The binder covers a mostly helical face of a MerR-family transcriptional regulator from Deinococcus, where arginines lie among hydrophobic side chains and short stretches of loop.

Target sequence: MQATAPHAPATLSIREAAETLGVTAHTLRYYERVGLLTGVPRDASTHRQYTPRELEMLRFLLRLRATGMPIRQMSTYVDLVRAGEHTLAERQALLAAHERAVVERIAQLQGDLQAVRQKLNVYATLAAPDLAAQKG

Starting antibody Fv: VH: QVQLVQSGSELKKPGASVRISCKASGYTSDEFDINWVRQAPGQGLEWMGWIVPFNGRQTYAQAFTGRFVFSLDTSVNTAYLQINSLEAGDTAVYYCARGPTPESEYFAYWGQGTLVTVSS VL: QSALTQPPSASGSPGQSVTISCTGTSSNIGAYDDVSWYQQHPGSAPKLIIYEVSKRPSGVPDRFSGSKSGNTASLTVSGLQAEDEADYYCSSLDYKTGRVFGGGTKLTVL

Structure prediction before any mutation:
Amino acid sequence: MQATAPHAPATLSIREAAETLGVTAHTLRYYERVGLLTGVPRDASTHRQYTPRELEMLRFLLRLRATGMPIRQMSTYVDLVRAGEHTLAERQALLAAHERAVVERIAQLQGDLQAVRQKLNVYATLAAPDLAAQKG
Amino acid sequence: QVQLVQSGSELKKPGASVRISCKASGYTSDEFDINWVRQAPGQGLEWMGWIVPFNGRQTYAQAFTGRFVFSLDTSVNTAYLQINSLEAGDTAVYYCARGPTPESEYFAYWGQGTLVTVSS
Amino acid sequence: QSALTQPPSASGSPGQSVTISCTGTSSNIGAYDDVSWYQQHPGSAPKLIIYEVSKRPSGVPDRFSGSKSGNTASLTVSGLQAEDEADYYCSSLDYKTGRVFGGGTKLTVL
Repeated sequence: MQATAPHAPATLSIREAAETLGVTAHTLRYYERVGLLTGVPRDASTHRQYTPRELEMLRFLLRLRATGMPIRQMSTYVDLVRAGEHTLAERQALLAAHERAVVERIAQLQGDLQAVRQKLNVYATLAAPDLAAQKG
Repeated sequence: QVQLVQSGSELKKPGASVRISCKASGYTSDEFDINWVRQAPGQGLEWMGWIVPFNGRQTYAQAFTGRFVFSLDTSVNTAYLQINSLEAGDTAVYYCARGPTPESEYFAYWGQGTLVTVSS
Repeated sequence: QSALTQPPSASGSPGQSVTISCTGTSSNIGAYDDVSWYQQHPGSAPKLIIYEVSKRPSGVPDRFSGSKSGNTASLTVSGLQAEDEADYYCSSLDYKTGRVFGGGTKLTVL
């Protein structure tokens, strides 16, 4: 009998999955609780086994979250994926709307950054070594 | 500031129903699990389960998978616990609780508790 | 019966230290680093004092500390003060049942 585990890299524990994704196990449990992640296989001891397919989906969902998508919208997206291929256009529309929101947020942050840079320049001028000598 | 404000105490007869409300205020979003916890007189805390406001997903602890019903009204940011076919053993203080973040596995915010007394 | 076992009572004099144990199983305390402790004064809702085994929320004095070893978590209250007299409950995730609480410990300050 071959005692090798050629399927060992097929699944990860919740702790291993969290480490791989750069998040905590709390985040993965929350995603499961709210329905973003369902049907995660469990071993005989009821421990979760995360497959590469699940990790790929989770990476994408985490990016949607990091770019500001509300959990409700992420849930809608996941529901569309589960409903099958007839929803592809709807998924595309949802992601396109999110893309626009992210582009707008980037532009806003860039504008705010310029205001911060302007203030820093003012203070650099005021702190210049010879400012006290300019009184005259 | 986060607050969970529960409805007032209830005195009921066996066989009646009661509905307890838990209204969230402050910086509460609909992403937080609302947990329900029971404490019978002179007894400890007992986790009953949770409900997520934005989609109504819920889980009940095994002991509460019958006469106890979680629900919500998102228009007023309120979660509800309904207890049907009340029994004397349902006499308890019922708390709602949540964590400081949606992912948290502990309860930083608690309602003040609602006493339900079931007496014939 | 509670899934996590705590002593029903504990006591100490002002200034002393008291340790309250919370013994679970490999399905809860042994499986997770998500032990939390709650203080409850009479007539009040529980208050979080320790989360994730050993962390204190803002406003909780550092004389409250938590730890775990194997299937047992511990809460230590050092420098006992009169206001520490309360009921204390531990809690943990449990992968079989969701979440469990201990039965509670009444701490008396003598």

HC and LC mark the binder's heavy and light chains, and numbering is sequential along each chain. None of these binders was made or tested, so all structures and binding effects are predictions. Each trial is compared with the parent, the best design up to that point.

## Trial 1

Q: What does HC E103D + HC S104Y do in CDR-H3?

A: The modelled interface deteriorates sharply. In the parent, HC E103 lies against target H26, T27 and Y30, while HC S104 only grazes target R33. The variant cannot be placed reliably. Aspartate may be too short or tyrosine too bulky, but the two effects cannot be separated.

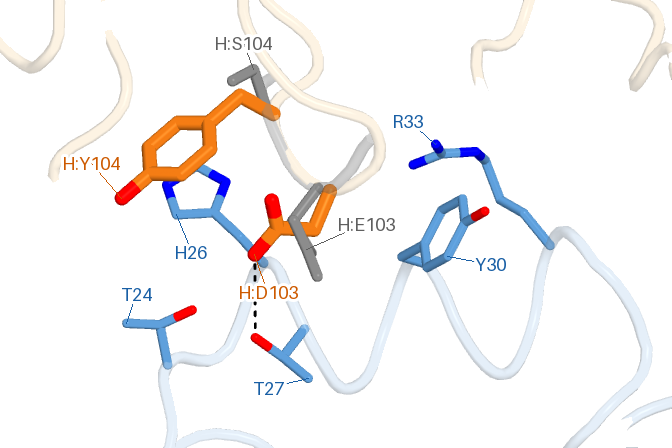
HC E103D + HC S104Y near target H26, T27, Y30 and R33, with old side chains gray, new ones orange and target residues blue. Throughout, dashed lines are the polar contacts of just the one model drawn; the text follows the consensus of the predictions, so the two can differ.

## Trial 2

Q: How does HC W50E + HC F54I, in CDR-H2, fare?

A: It is far inferior by the score. HC W50 rests on target R33 in the parent, and HC F54 covers target V34, I71, R72 and S75. No dependable binding mode emerges without them, suggesting that at least one broad aromatic surface matters.

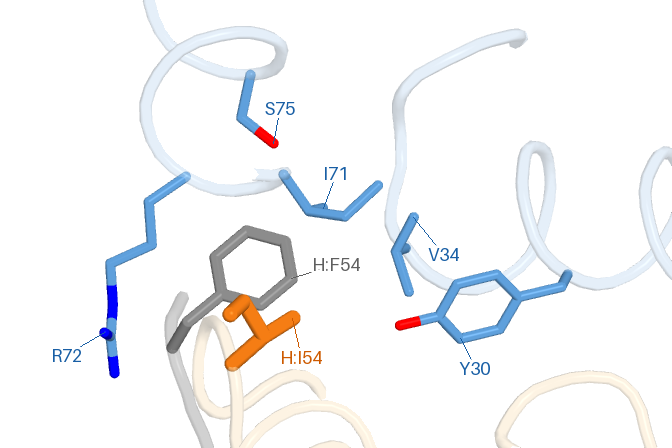
HC F54I beside target V34, I71, R72 and S75.

## Trial 3

Q: What follows from HC R57F + LC Y95M?

A: The predicted effect is strongly negative. The parent's HC R57, in CDR-H2, hydrogen-bonds to the backbone of target R33 and touches target V34 and G35. LC Y95, in CDR-L3, meets target T46 and H47. Phenylalanine cannot supply that hydrogen bond, but the variant's position is uncertain and either edit could be responsible.

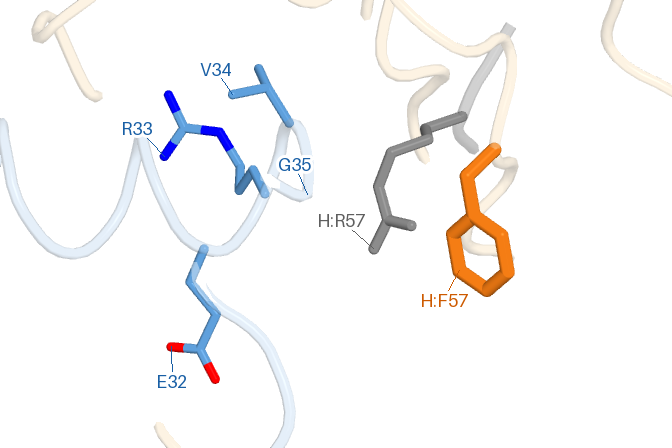
HC R57F, laid onto the parent's pose, near target R33, V34 and G35.

## Trial 4

Q: What happens with HC D30E in CDR-H1?

A: The edit is computed to be favorable and is carried forward. Glutamate keeps the salt bridge to target R72 and also packs against it, probably thanks to its extra methylene. The gain comes despite losses elsewhere, including the hydrogen bond from HC E31 to the backbone of target I71.

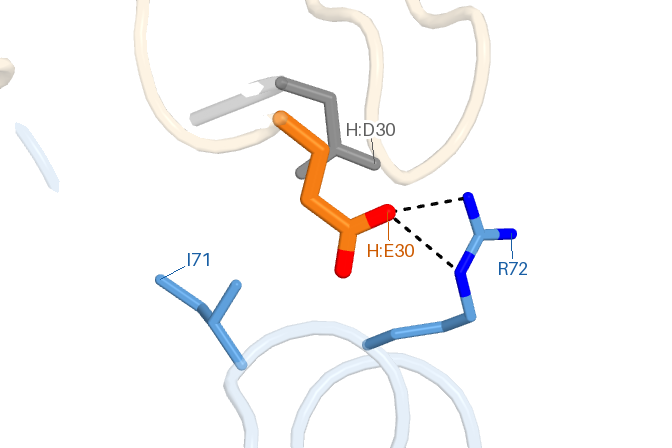
HC D30E with target I71 and R72.

## Trial 5

Q: How does HC P53T + HC E105L compare with the parent?

A: It is predicted to be very damaging. HC P53, in CDR-H2, hardly reaches target R72, whereas HC E105, in CDR-H3, contacts target H26 and forms salt bridges with target R29 and R33. Leucine cannot pair with those charges, but the variant has no trustworthy pose and neither edit is isolated here.

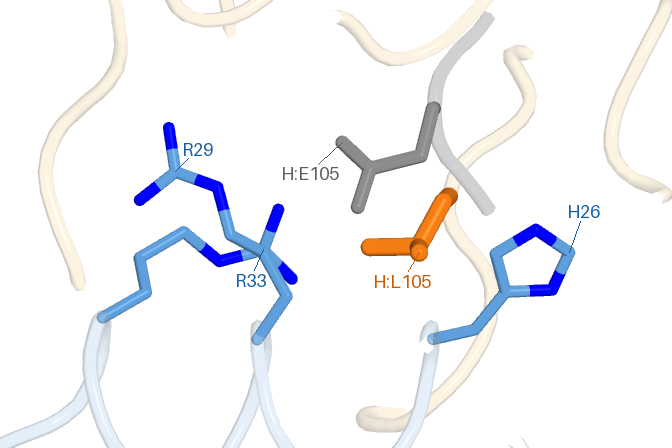
HC E105L among target H26, R29 and R33.

## Trial 6

Q: What is the effect of HC E30I?

A: The variant is far inferior by the score. Isoleucine cannot keep the salt bridge to target R72, and the binder's placement becomes uncertain. Since aspartate and glutamate both form that bridge, negative charge seems to be the main requirement, with length a refinement.

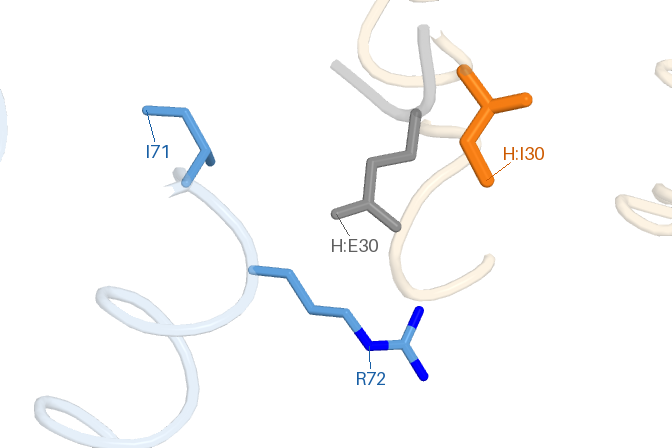
HC E30I next to target I71 and R72.

## Trial 7

Q: What does HC P53T do alone?

A: It is computed to be highly unfavorable. Proline's marginal contact with target R72 gives way to no lasting contact, which hardly explains the result. Its rigid ring may shape the loop carrying HC F54. This edit could account for trial 5, leaving the cost of HC E105L unknown.

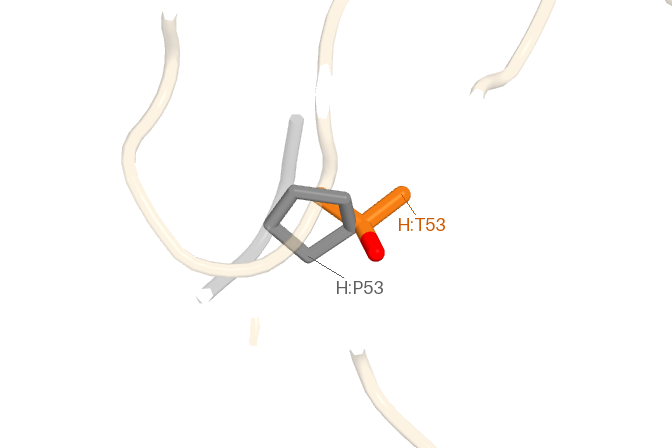
HC P53T, with no target residue near enough to draw.

## Trial 8

Q: How does the interface respond to LC Y95K?

A: The edit is predicted to be tolerated, with no clear change, so the parent stays. In this parent, the tyrosine lies on target T46 and hydrogen-bonds to it and to the backbone of target S45. Lysine bonds to target H47 instead, apparently an even trade.

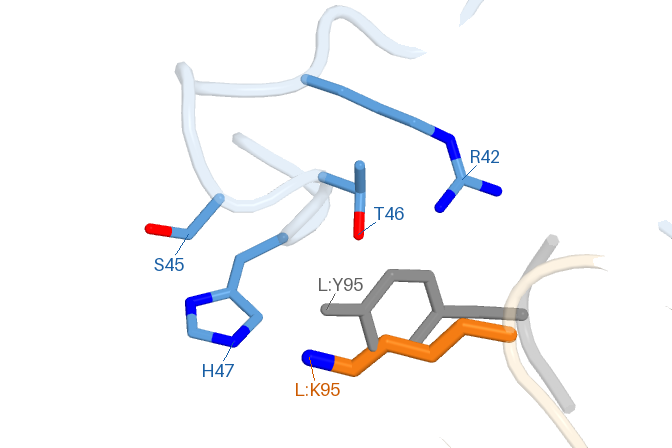
LC Y95K by target R42, S45, T46 and H47.

## Trial 9

Q: What comes of HC F54Q + HC E105H?

A: The modelled interface deteriorates greatly. Polar glutamine replaces the ring over target V34 and I71, and histidine removes the acid paired with target R29 and R33. Either loss is a plausible cause, and the new contacts cannot be determined with confidence.

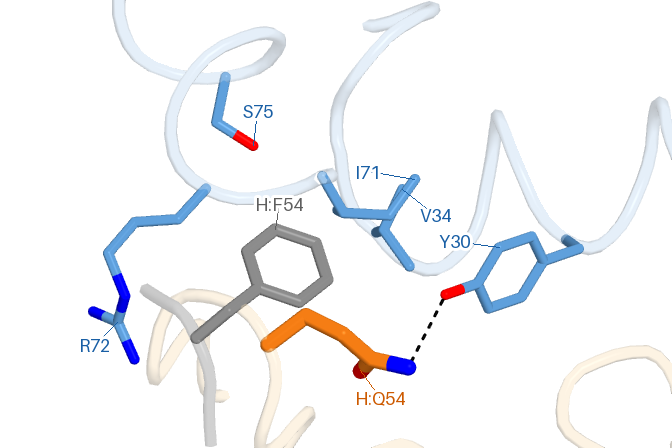
HC F54Q with target V34, I71, R72 and S75.

## Trial 10

Q: How does HC P102W + LC A31Q fare?

A: The predicted effect is negative. In CDR-H3, tryptophan retains proline's contact with target Y30, but the backbone hydrogen bond to target R33 disappears and HC E103 leaves target T27. In CDR-L1, glutamine reaches target T46 and H47, where alanine has no stable contact. The bulky ring may disturb CDR-H3, though its effect is not isolated.

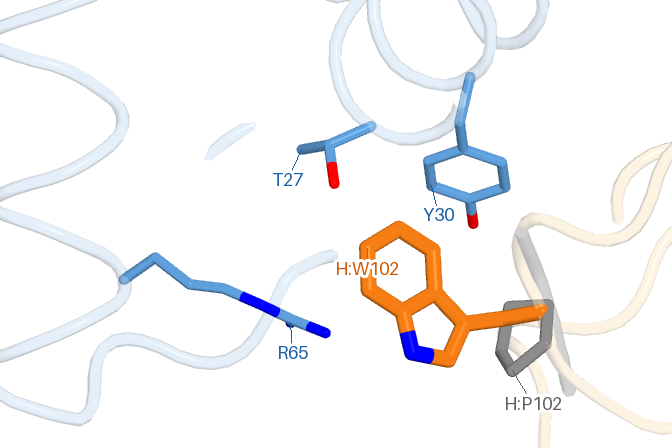
HC P102W near target T27, Y30 and R65.

## Trial 11

Q: What results from HC D33M + LC G98P?

A: The modelled interface improves, and both edits enter the parent. In CDR-H1, a salt bridge to target R33 is exchanged for packing against target Y30, R33 and V34. HC E105 gains contacts, while HC R57 and HC P102 lose hydrogen bonds to target R33. A nonpolar side chain may suit this spot better than an acid. LC position 98 has no persistent target contact before or after, but proline could contribute by stiffening CDR-L3.

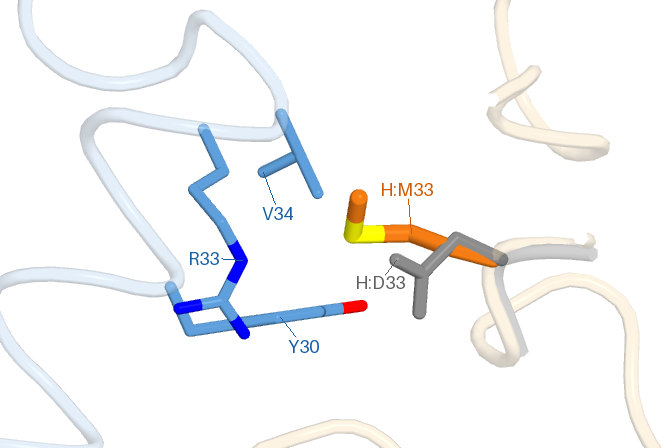
HC D33M beside target Y30, R33 and V34.

## Trial 12

Q: What does HC M33I + LC Y32D do?

A: The pair is superior by the score and is carried forward. Isoleucine touches the same target residues as methionine, with less flexibility. In CDR-L1, aspartate replaces tyrosine's packing against target R29 with a salt bridge. Either change, or both, may supply the gain.

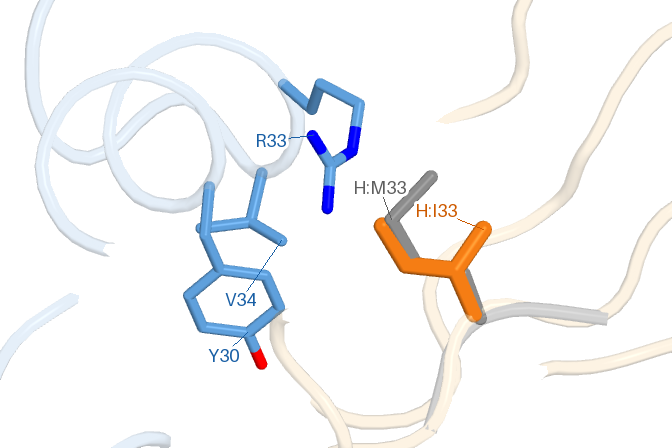
HC M33I with target Y30, R33 and V34.

## Trial 13

Q: How does HC N55D + LC Y95E compare?

A: It is computed to be unfavorable. HC N55, in CDR-H2, hydrogen-bonds to target S75 and the backbone of target V34, whereas aspartate merely brushes that valine, perhaps because it lacks the amide donor. At LC position 95, glutamate keeps contact with target T46 but loses target R42, despite their opposite charges. The cost cannot be assigned to one edit.

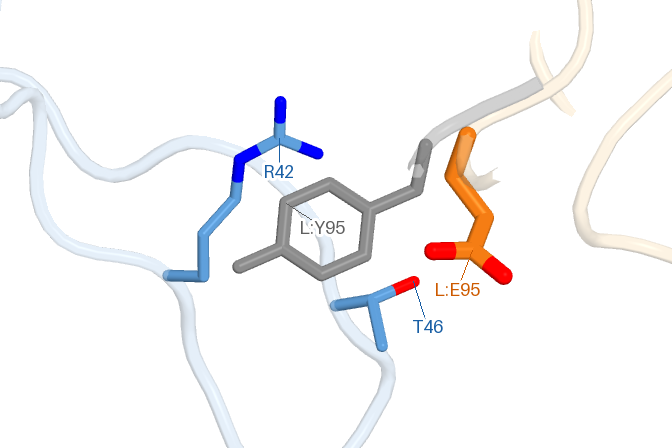
LC Y95E near target R42 and T46.

## Trial 14

Q: What happens with HC S104L?

A: The predicted effect is about neutral, and the parent is retained. Serine skims target R33, while leucine settles against target H26. However, HC E105 loses its hydrogen bond to that histidine and LC E52 stops packing against it, which may cancel the benefit.

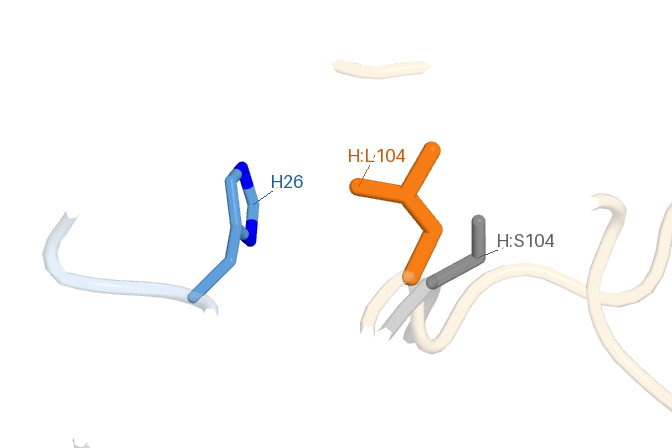
HC S104L next to target H26.

## The resulting design

The best design comes from trial 12 and is far superior to the start by the score. It carries HC D30E + HC D33I + LC Y32D + LC G98P, and its interface is predicted with confidence.

Final sequence: VH: QVQLVQSGSELKKPGASVRISCKASGYTSEEFIINWVRQAPGQGLEWMGWIVPFNGRQTYAQAFTGRFVFSLDTSVNTAYLQINSLEAGDTAVYYCARGPTPESEYFAYWGQGTLVTVSS VL: QSALTQPPSASGSPGQSVTISCTGTSSNIGADDDVSWYQQHPGSAPKLIIYEVSKRPSGVPDRFSGSKSGNTASLTVSGLQAEDEADYYCSSLDYKTPRVFGGGTKLTVL

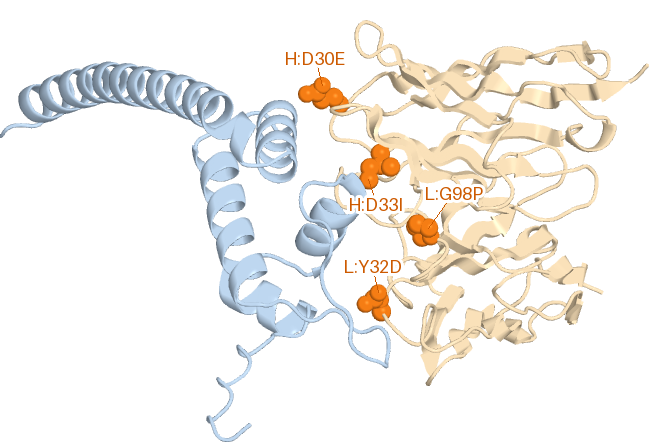
The final complex, with the target pale blue, the binder pale orange and side chains that differ from the start as orange spheres.

## What this target wants

The predictions favor well-placed acids around a hydrophobic center. HC E30 pairs with target R72, HC E31 with target R65, HC E105 with target R29 and R33, and LC D32 with target R29. Only HC position 30 among these is tested alone, and it prefers glutamate.

In the center, the favored design sets nonpolar HC I33 against target Y30, R33 and V34, aromatic HC W50 on target R33, and aromatic HC F54 over target V34 and I71. It also retains the amide of HC N55, along with HC P102 and HC E103 beside target Y30, although the evidence for all of these comes from paired edits. LC position 95 tolerates lysine and HC position 104 tolerates leucine.

The predictions argue most directly against removing the acid at HC position 30 or replacing HC P53. Paired edits also caution against losing the CDR-H2 aromatics, enlarging HC P102, or adding acids simply because the target surface is rich in arginine.